# Reshaping a nanobody interface, one mutant at a time

The target is a large polyvalent protein associated domain-containing protein from Bacteroidaceae.

Target sequence: MKEEIITLETVKLLNAILPYRDFYQPSQSLVQKWLRETKNLHISIIRNACGYGYDICKADNGTYIADGMYKGPNDGGQWDTYEEALEAGIQEAIGLI

Starting nanobody, numbered sequentially along the chain: QVQLQESGGGLVQAGGSLRLSCAASGSSISNDVLDWDRQAPGKQRELVATILSTGITAYADSVKGRFTISRDNAKNTVYLQMNSLKPEDTAVYYCNALRYLTKYEAIEYWGQGTQVTVSS

In silico complex, binder last:
């Protein structure tokens, strides 16, 4: 099973904050892990009847930071796939650094 | 096709402020990723700030807390508010628009640059 890579838009955000990184469009899972382990940002993807949304909390204690439960393009503010919601969550998490 | 033109550069004392503008013509930049880069003499060009079409921003560590990127889609313009300027901020500042063909393919458009000089 092939992991989803981040989009060029997300690479642009990363390049602003990681001037010495050597990544070329890393996987979503690698970026998510990096955010959790080095920036204390834990991204969760939530499935409900309207689609997929995301939540961002502090990795070390679970304190709420932000969410994207109503920021998506669907009627109801969700995304159609897990990977789309995760991409948006990654983008918001990078913007919080 | 879009043309980008920077303005607002100049000479300013350390600790001062400047606001750069980048006006776009030819087509709308509302769906583009916009950034500001800078290049000091003898140095490589570096990314300073970026703003997504959604409004999410990111900044280089060297400018974080001092610079603010913003966009005004109605005026087809991107801005860089630069506060607490240091001599190290002296550079030519370029605006850039990244326009997607797909999630993994894009066209870049560059402005001609505007000089910012910060004296001590």
């Amino acid at each position: 099973m092939k992991e989803e890579i981040i989009t060029l838009e997300t690479v642009k955000l990363l390049n602003a904050i990681l001037p010495y990184r050597d990544f070329y469009q890393p996987s979503q899972s690698l970026v998510q892990k990096w955010l959790r382990e080095t920036k204390n940002l834990h991204i969760s993807i939530i499935r409900n009847a309207c689609g997929y949304g995301y939540d961002i909390c502090k990795a070390d204690n679970g304190t709420y930071i932000a969410d994207g439960m109503y920021k998506g393009p669907n009627d109801g503010g969700q995304w159609d796939t897990y990977e789309e919601a995760l991409e948006a969550g990654i983008q918001e998490a990078i913007g919080l650094i | 096709q879009v043309q980008l033109q920077e303005s607002g550069g100049g000479l300013v004392q350390a600790g001062g402020s400047l606001r750069l503008s980048c006006a776009a013509s030819g087509s709308s930049i509302s769906n583009d990723v916009l950034d500001w880069d800078r290049q000091a003499p003898g140095k490589q060009r570096e990314l300073v700030a970026t703003i997504l079409s959604t409004g999410i921003t990111a900044y280089a560590d060297s400018v974080k807390g001092r610079f603010t990127i913003s966009r005004d889609n109605a005026k087809n313009t991107v801005y860089l508010q630069m506060n607490s300027l240091k001599p190290e901020d002296t550079a030519v500042y370029y605006c850039n628009a990244l326009r997607y063909l797909t999630k993994y393919e894009a066209i870049e458009y560059w402005g001609q640059g505007t000089q910012v000089t910060v004296s001590s």

Every structure and outcome here reflects how a computer model sees the interface, and none comes from an experiment.

## CDR1 and the CDR2 face

Q: What does Leu52Phe/Thr57Pro do in the binder's CDR2?

A: Predicted binding is greatly reduced, and the starting design remains the incumbent. Leu52 rests against target Glu9, Leu13 and Gln91, while Thr57 is peripheral. The mutant cannot be placed reliably. A bulky ring or a proline-constrained backbone could be responsible.

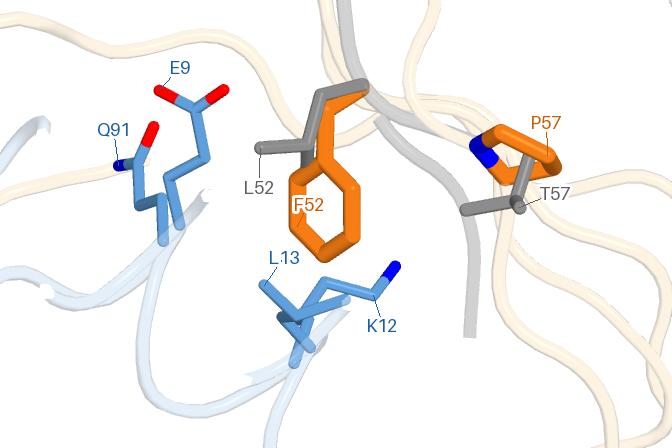
Leu52Phe/Thr57Pro, with old side chains in gray, new ones in orange, and target Glu9, Lys12, Leu13 and Gln91 in blue. Each close-up shows one of several predicted models, with close polar atoms joined by dashes; only those that persist from model to model count as bonds in the text.

Q: How does Asp35Tyr/Ala106Gly, in CDR1 and CDR3, fare?

A: It is far superior by the score and becomes the incumbent. Position 35 trades a salt bridge with target Lys12 for packing, which may suit lysine's long hydrocarbon stem. Binder Thr50 gains packing and a hydrogen bond to that lysine's backbone, although Ala60 loses its backbone bond to target Ala16. Position 106 only grazes target Leu8 either way, but glycine could contribute indirectly.

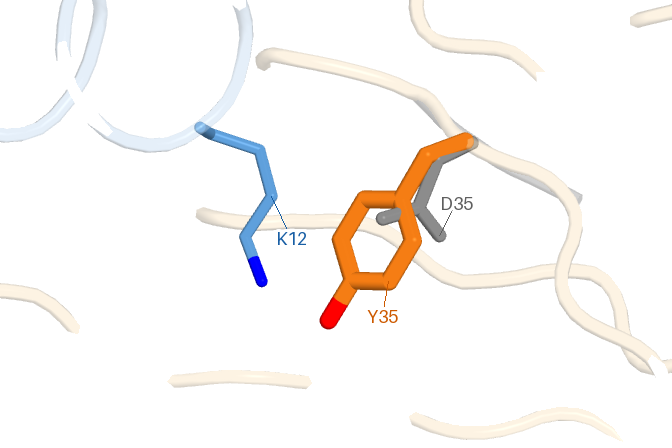
Asp35Tyr beside target Lys12.

Q: What happens with smaller, polar side chains in Thr50Ser/Leu52Thr?

A: The pair is predicted to be damaging. Ser50 gives up threonine's hydrogen bond and its packing against target Lys12 and Leu13, and Thr52 falls short of target Gln91. Binder Ser53 gains hydrogen bonds to target Glu9, which apparently cannot replace the lost packing.

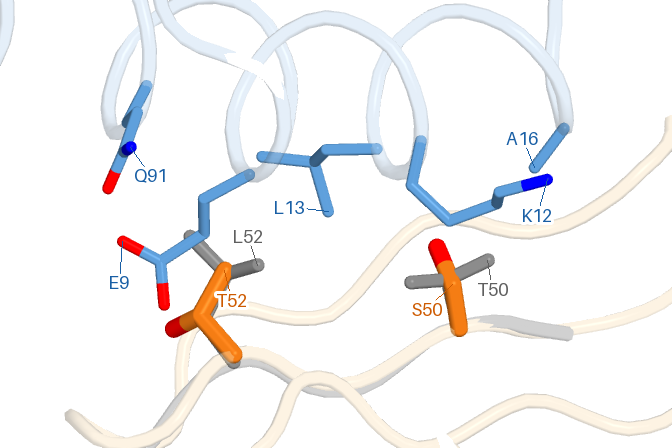
Thr50Ser/Leu52Thr with target Glu9, Lys12, Leu13 and Gln91.

Q: And Thr50Leu/Ile56Val, also in CDR2?

A: This mutant is far inferior by the score, with no dependable binding arrangement. Leucine lacks the hydroxyl that Thr50 offers the backbone of target Lys12, and valine shortens a side chain that lay against target Leu13 and Gln91. Either might upset the fit.

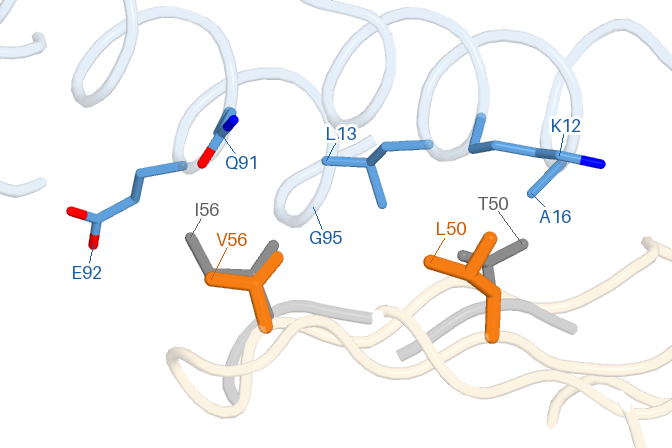
Thr50Leu/Ile56Val with target Lys12, Leu13 and Gln91.

Q: What comes of adding bulk with Leu52Tyr/Ala58Leu?

A: Predicted binding is sharply reduced. In the incumbent, Leu52 and Ala58 both lean on target Leu13, and Ala58 also meets target Ile17. Crowding against this helix is plausible, but the mutant's placement is too uncertain to confirm it.

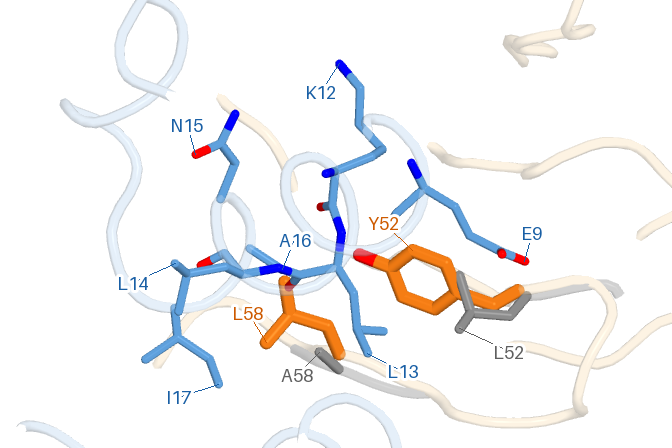
Leu52Tyr/Ala58Leu laid onto the earlier design's pose, with target Glu9, Leu13 and Ile17.

Q: What about swapping similar shapes in Val33Thr/Thr57Val?

A: Predicted binding is improved, and both substitutions are carried forward. In CDR1, Thr33 keeps valine's contact with target Lys12 but not with Glu9, while Val57 stays peripheral. Binder Tyr35 gains a hydrogen bond to target Lys12 as Thr50 loses its own, and Tyr100 settles against target Leu8. These mixed shifts do not single out either substitution.

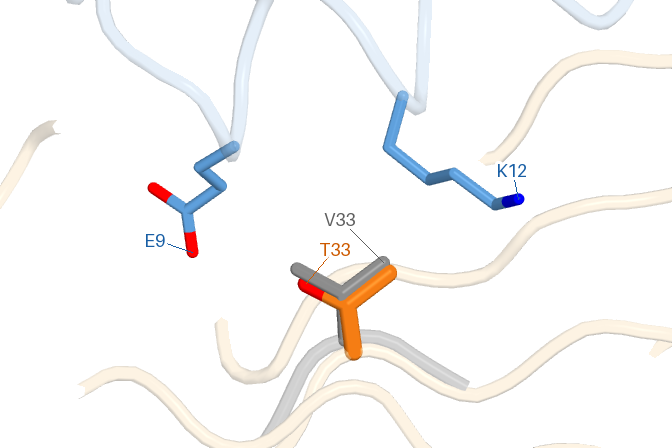
Val33Thr near target Glu9 and Lys12.

## Across CDR2 and CDR3

Q: How does the more polar Ile56Gln/Tyr100Lys compare?

A: It is predicted to be severely damaging. In CDR3, Lys100 forms a salt bridge with target Glu9 but drops tyrosine's contact with Leu8. Gln56 leaves target Leu13 and lies against Gln91 and Glu92, while binder Leu98 parts from target Lys12. Lost nonpolar contact may outweigh the new charge pair.

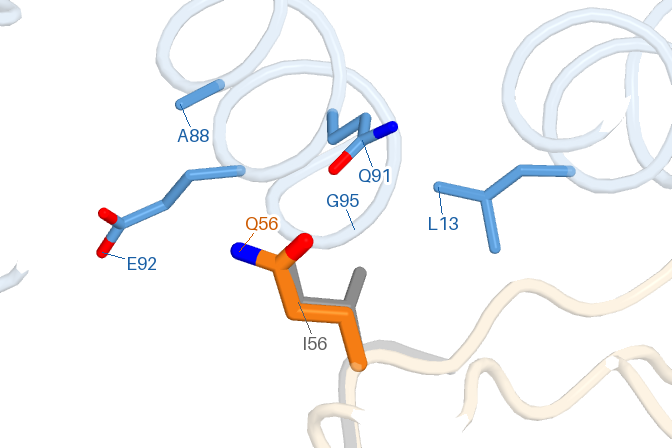
Ile56Gln with target Leu13, Gln91 and Glu92.

Q: What does Tyr104Trp/Gly106Asn do in CDR3?

A: It is inferior by the score. Tryptophan extends the packing to target Ile6 and Gln25 but lacks tyrosine's hydrogen bond to target Glu4. Asn106 hardly meets the target. Binder Glu108 also loses its salt bridge to target Lys12, so the cost may lie elsewhere in the loop.

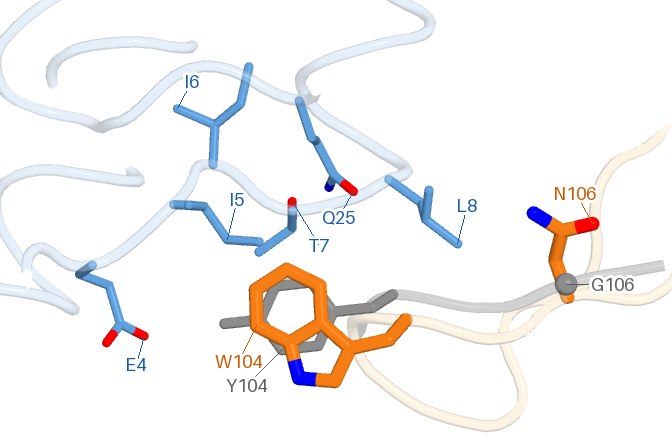
Tyr104Trp/Gly106Asn with target Glu4 through Leu8 and Gln25.

Q: What if two small residues grow, as in Ala58Leu/Gly106Met?

A: Predicted binding is greatly reduced, and no trustworthy complex emerges. Ala58 had been tucked against target Leu13, whereas Gly106 only skimmed target Leu8. Both mutants carrying Leu58 fare badly, suggesting limited room there, though neither isolates it.

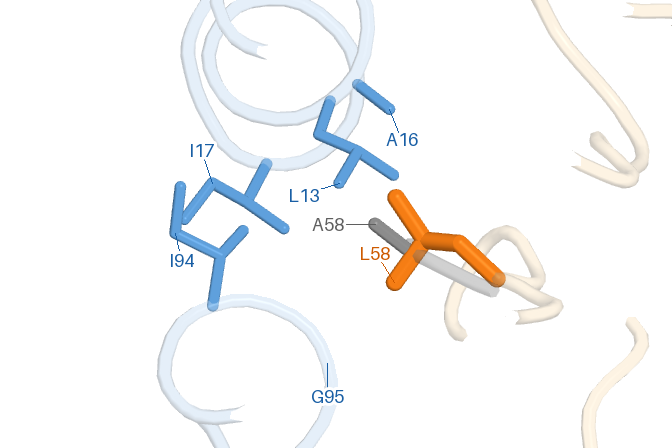
Ala58Leu among target Leu13, Ala16, Ile17 and Ile94.

Q: Where does Tyr100Trp/Glu108Val land?

A: By the score it is far inferior. Trp100 covers target Leu8 and Glu9 as tyrosine did, but Val108 loses the salt bridge to target Lys12 and finds no lasting replacement. Binder Tyr35 also loses its hydrogen bond to that lysine. Depriving a charged group of its partners is a likely cost.

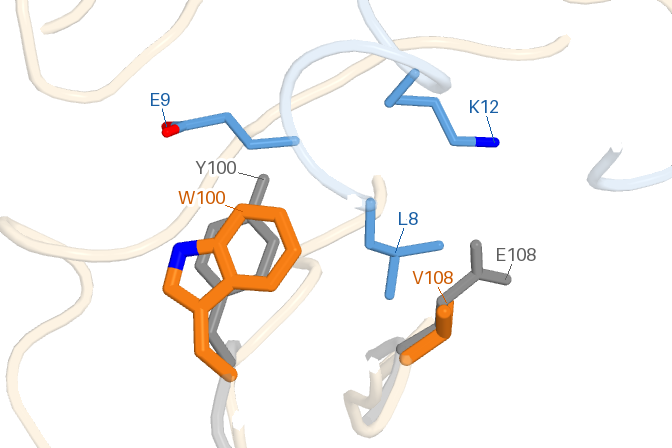
Tyr100Trp/Glu108Val with target Leu8, Glu9 and Lys12.

Q: How does CDR2 respond to Thr50Val/Leu52His?

A: The pair is predicted to be very damaging. Valine removes a hydroxyl beside target Lys12, and histidine puts a polar ring where leucine met target Leu13. With no reliable placement for the mutant, the cause stays open.

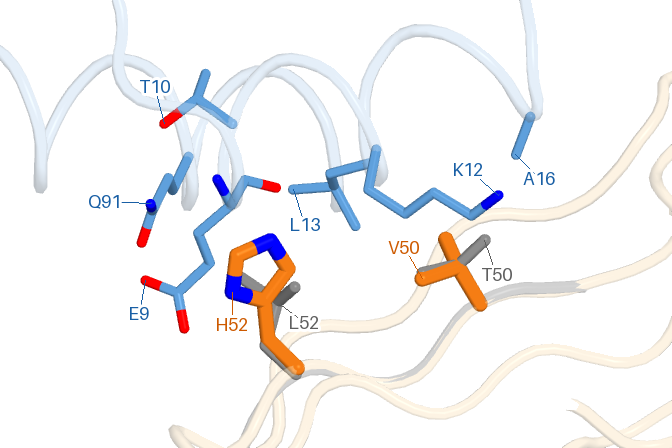
Thr50Val/Leu52His laid onto the earlier design's pose, with target Glu9, Lys12, Leu13 and Gln91.

Q: What is the effect of Ile56Leu/Leu98Tyr?

A: Predicted binding is much reduced. Like glutamine before it, Leu56 misses target Leu13, hinting that isoleucine's shape matters. In CDR3, Tyr98 retains contact with target Leu8 and Lys12, but binder Thr33 and Tyr35 both let go of that lysine, perhaps displaced by the larger ring.

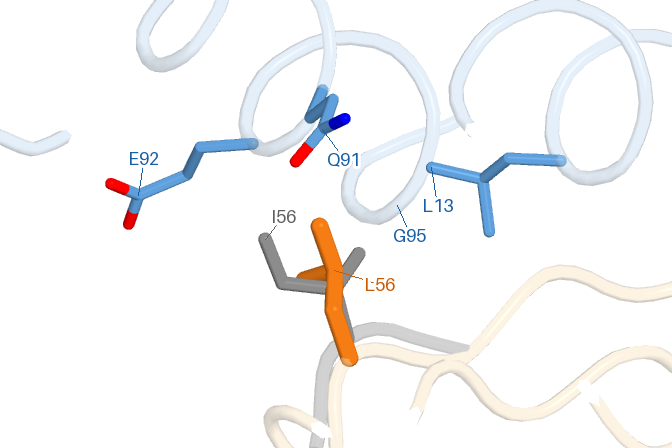
Ile56Leu with target Leu13, Gln91 and Glu92.

## CDR3 and the target's N-terminal stretch

Q: What about Leu98Tyr/Tyr104Leu?

A: This combination is far inferior by the score. Leu104 keeps hold of target Ile5 but loses Glu4 and Thr7. Tyr98 again preserves its own contacts while others around target Lys12 thin out, here at binder Thr33, Tyr35 and Thr50. Both sites may contribute.

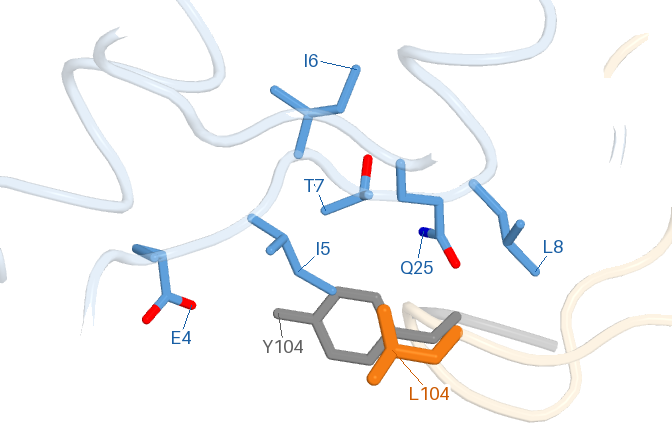
Tyr104Leu with target Glu4, Ile5 and Thr7.

Q: What follows from removing polar groups with Tyr104Phe/Glu105Ile?

A: Predicted binding is reduced. Phe104 still lies against target Ile5 and Thr7 but has no hydroxyl to offer Glu4. Position 105 only brushes target Leu8, before and after. The missing hydrogen bond is the visible difference, though removing the charge at 105 could also matter.

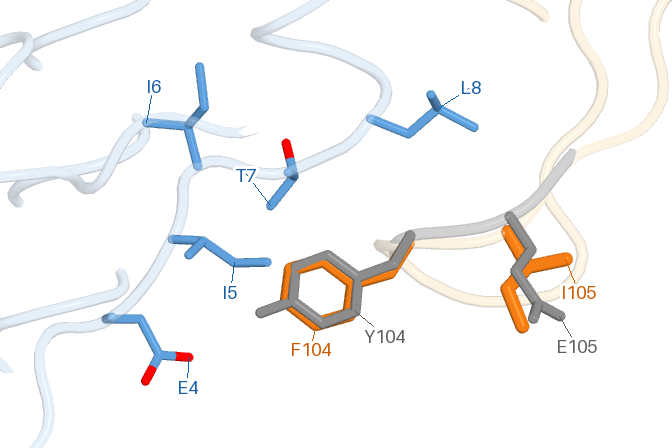
Tyr104Phe/Glu105Ile with target Glu4 through Leu8.

## Around target Lys12

Q: What happens when Tyr35Leu/Tyr100Ser replaces two aromatic rings?

A: The change is predicted to be advantageous, and this mutant becomes the incumbent. Leu35 packs against target Lys12 without tyrosine's hydrogen bond, and binder Thr50 regains its bond to that lysine's backbone. Ser100 gives up target Leu8 and Glu9, and binder Thr33 eases off Lys12. Leucine may fit the lysine stem better, but the contacts, mostly losses, do not explain the gain.

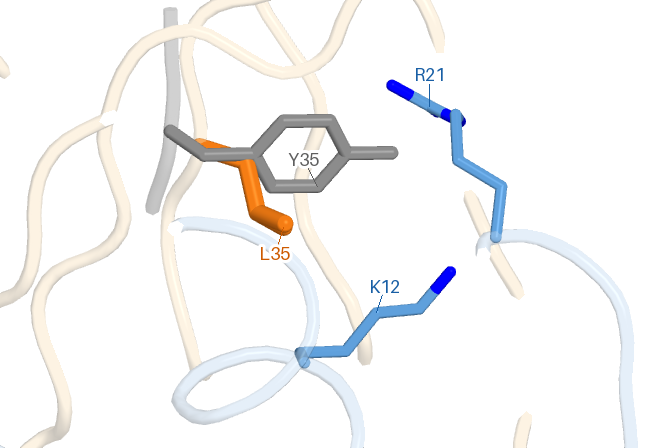
Tyr35Leu with target Lys12 and Arg21.

Q: How does Leu35Phe/Leu98Glu fare beside the same lysine?

A: It is inferior by the score. Phe35 maintains contact with target Lys12, but Glu98 meets only target Leu8 and forms no salt bridge. Position 98 seems better suited to leucine's packing than to an opposite charge, although Phe35 may share the cost.

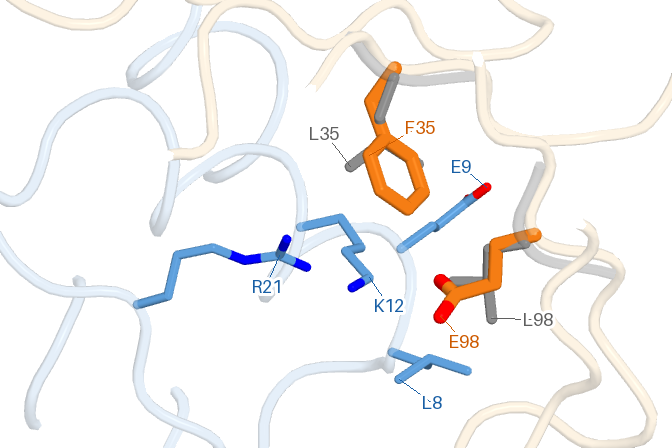
Leu35Phe/Leu98Glu with target Leu8, Glu9, Lys12 and Arg21.

## Binder position 104 and the interface rim

Q: What does Val57Thr/Tyr104Arg change?

A: Predicted binding is essentially unchanged, so the incumbent stays. Thr57 remains marginal, near target Leu13 and Gly95. Arg104 keeps target Ile5 but loses the Glu4 hydrogen bond and the Thr7 contact, suggesting that neither is indispensable.

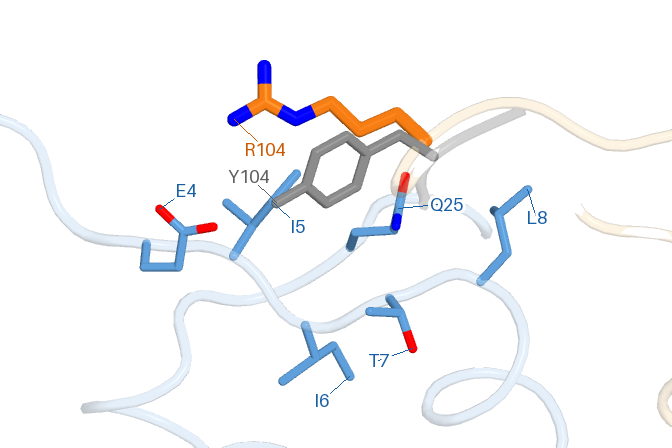
Tyr104Arg with target Glu4, Ile5 and Thr7.

Q: And Thr33Val/Tyr104Arg?

A: It is predicted to be tolerated, without displacing the incumbent. Here Arg104 makes a salt bridge with target Glu4. Binder Val33 and Leu98 gain packing against target Glu9, and Ser100 hydrogen-bonds to it. These additions bring no evident advantage.

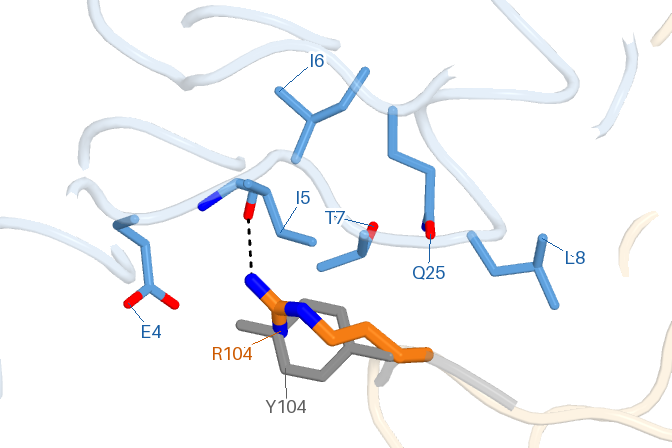
Tyr104Arg beside target Glu4 through Leu8.

Q: How does Tyr59Arg/Tyr104Arg compare?

A: It is about level by the score, and the incumbent stands. In CDR2, either side chain at 59 scarcely reaches target Ala16 and Ile17. Arg104 still rests on target Ile5, now near the like charge of target Lys2. Similar outcomes across the arginine mutants suggest that charge pairing matters little here.

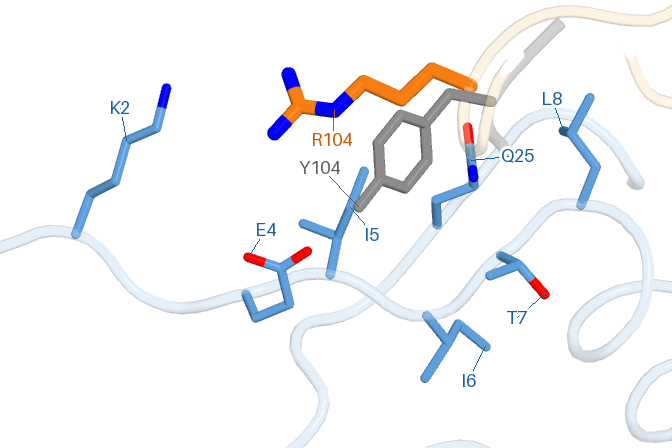
Tyr104Arg with target Lys2, Glu4 and Ile5.

## The whole interface

The best design is the incumbent established by Tyr35Leu/Tyr100Ser. It differs from the start by Val33Thr/Asp35Leu/Thr57Val/Tyr100Ser/Ala106Gly, is far superior to it by the score, and has a confidently predicted interface.

Final sequence: QVQLQESGGGLVQAGGSLRLSCAASGSSISNDTLLWDRQAPGKQRELVATILSTGIVAYADSVKGRFTISRDNAKNTVYLQMNSLKPEDTAVYYCNALRSLTKYEGIEYWGQGTQVTVSS

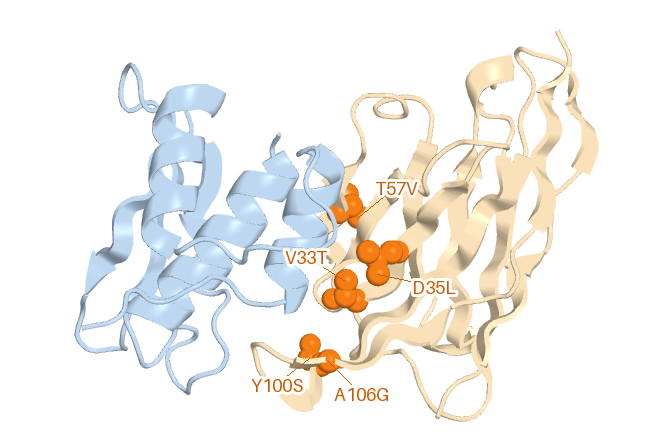
The final complex, with the target pale blue, the binder pale orange, and side chains that differ from the start as orange spheres.

The predictions favor a binder that fits closely around target Lys12 and Leu13. Because substitutions came in pairs, preferences at single positions are inferences.

Around target Lys12, they favor nonpolar packing from binder Leu35 and Leu98, a salt bridge from Glu108, and Thr50's hydroxyl near the lysine's backbone. Around target Leu13, they favor aliphatic Leu52 and Ile56 with a small Ala58. Binder Leu47 adds packing, and Ala60 and Lys103 make backbone hydrogen bonds to target Ala16 and Leu8, though these binder positions were never varied. Against target Ile5, position 104 accepts tyrosine or arginine, while position 100 can be small and make no contact.

The predictions argue against rings at binder positions 52 and 98, bulk at 58, removing the charge at 108, and even conservative replacements of Thr50 or Ile56. Above all, they favor keeping the close packing on the target helix over trading it for an extra hydrogen bond or salt bridge.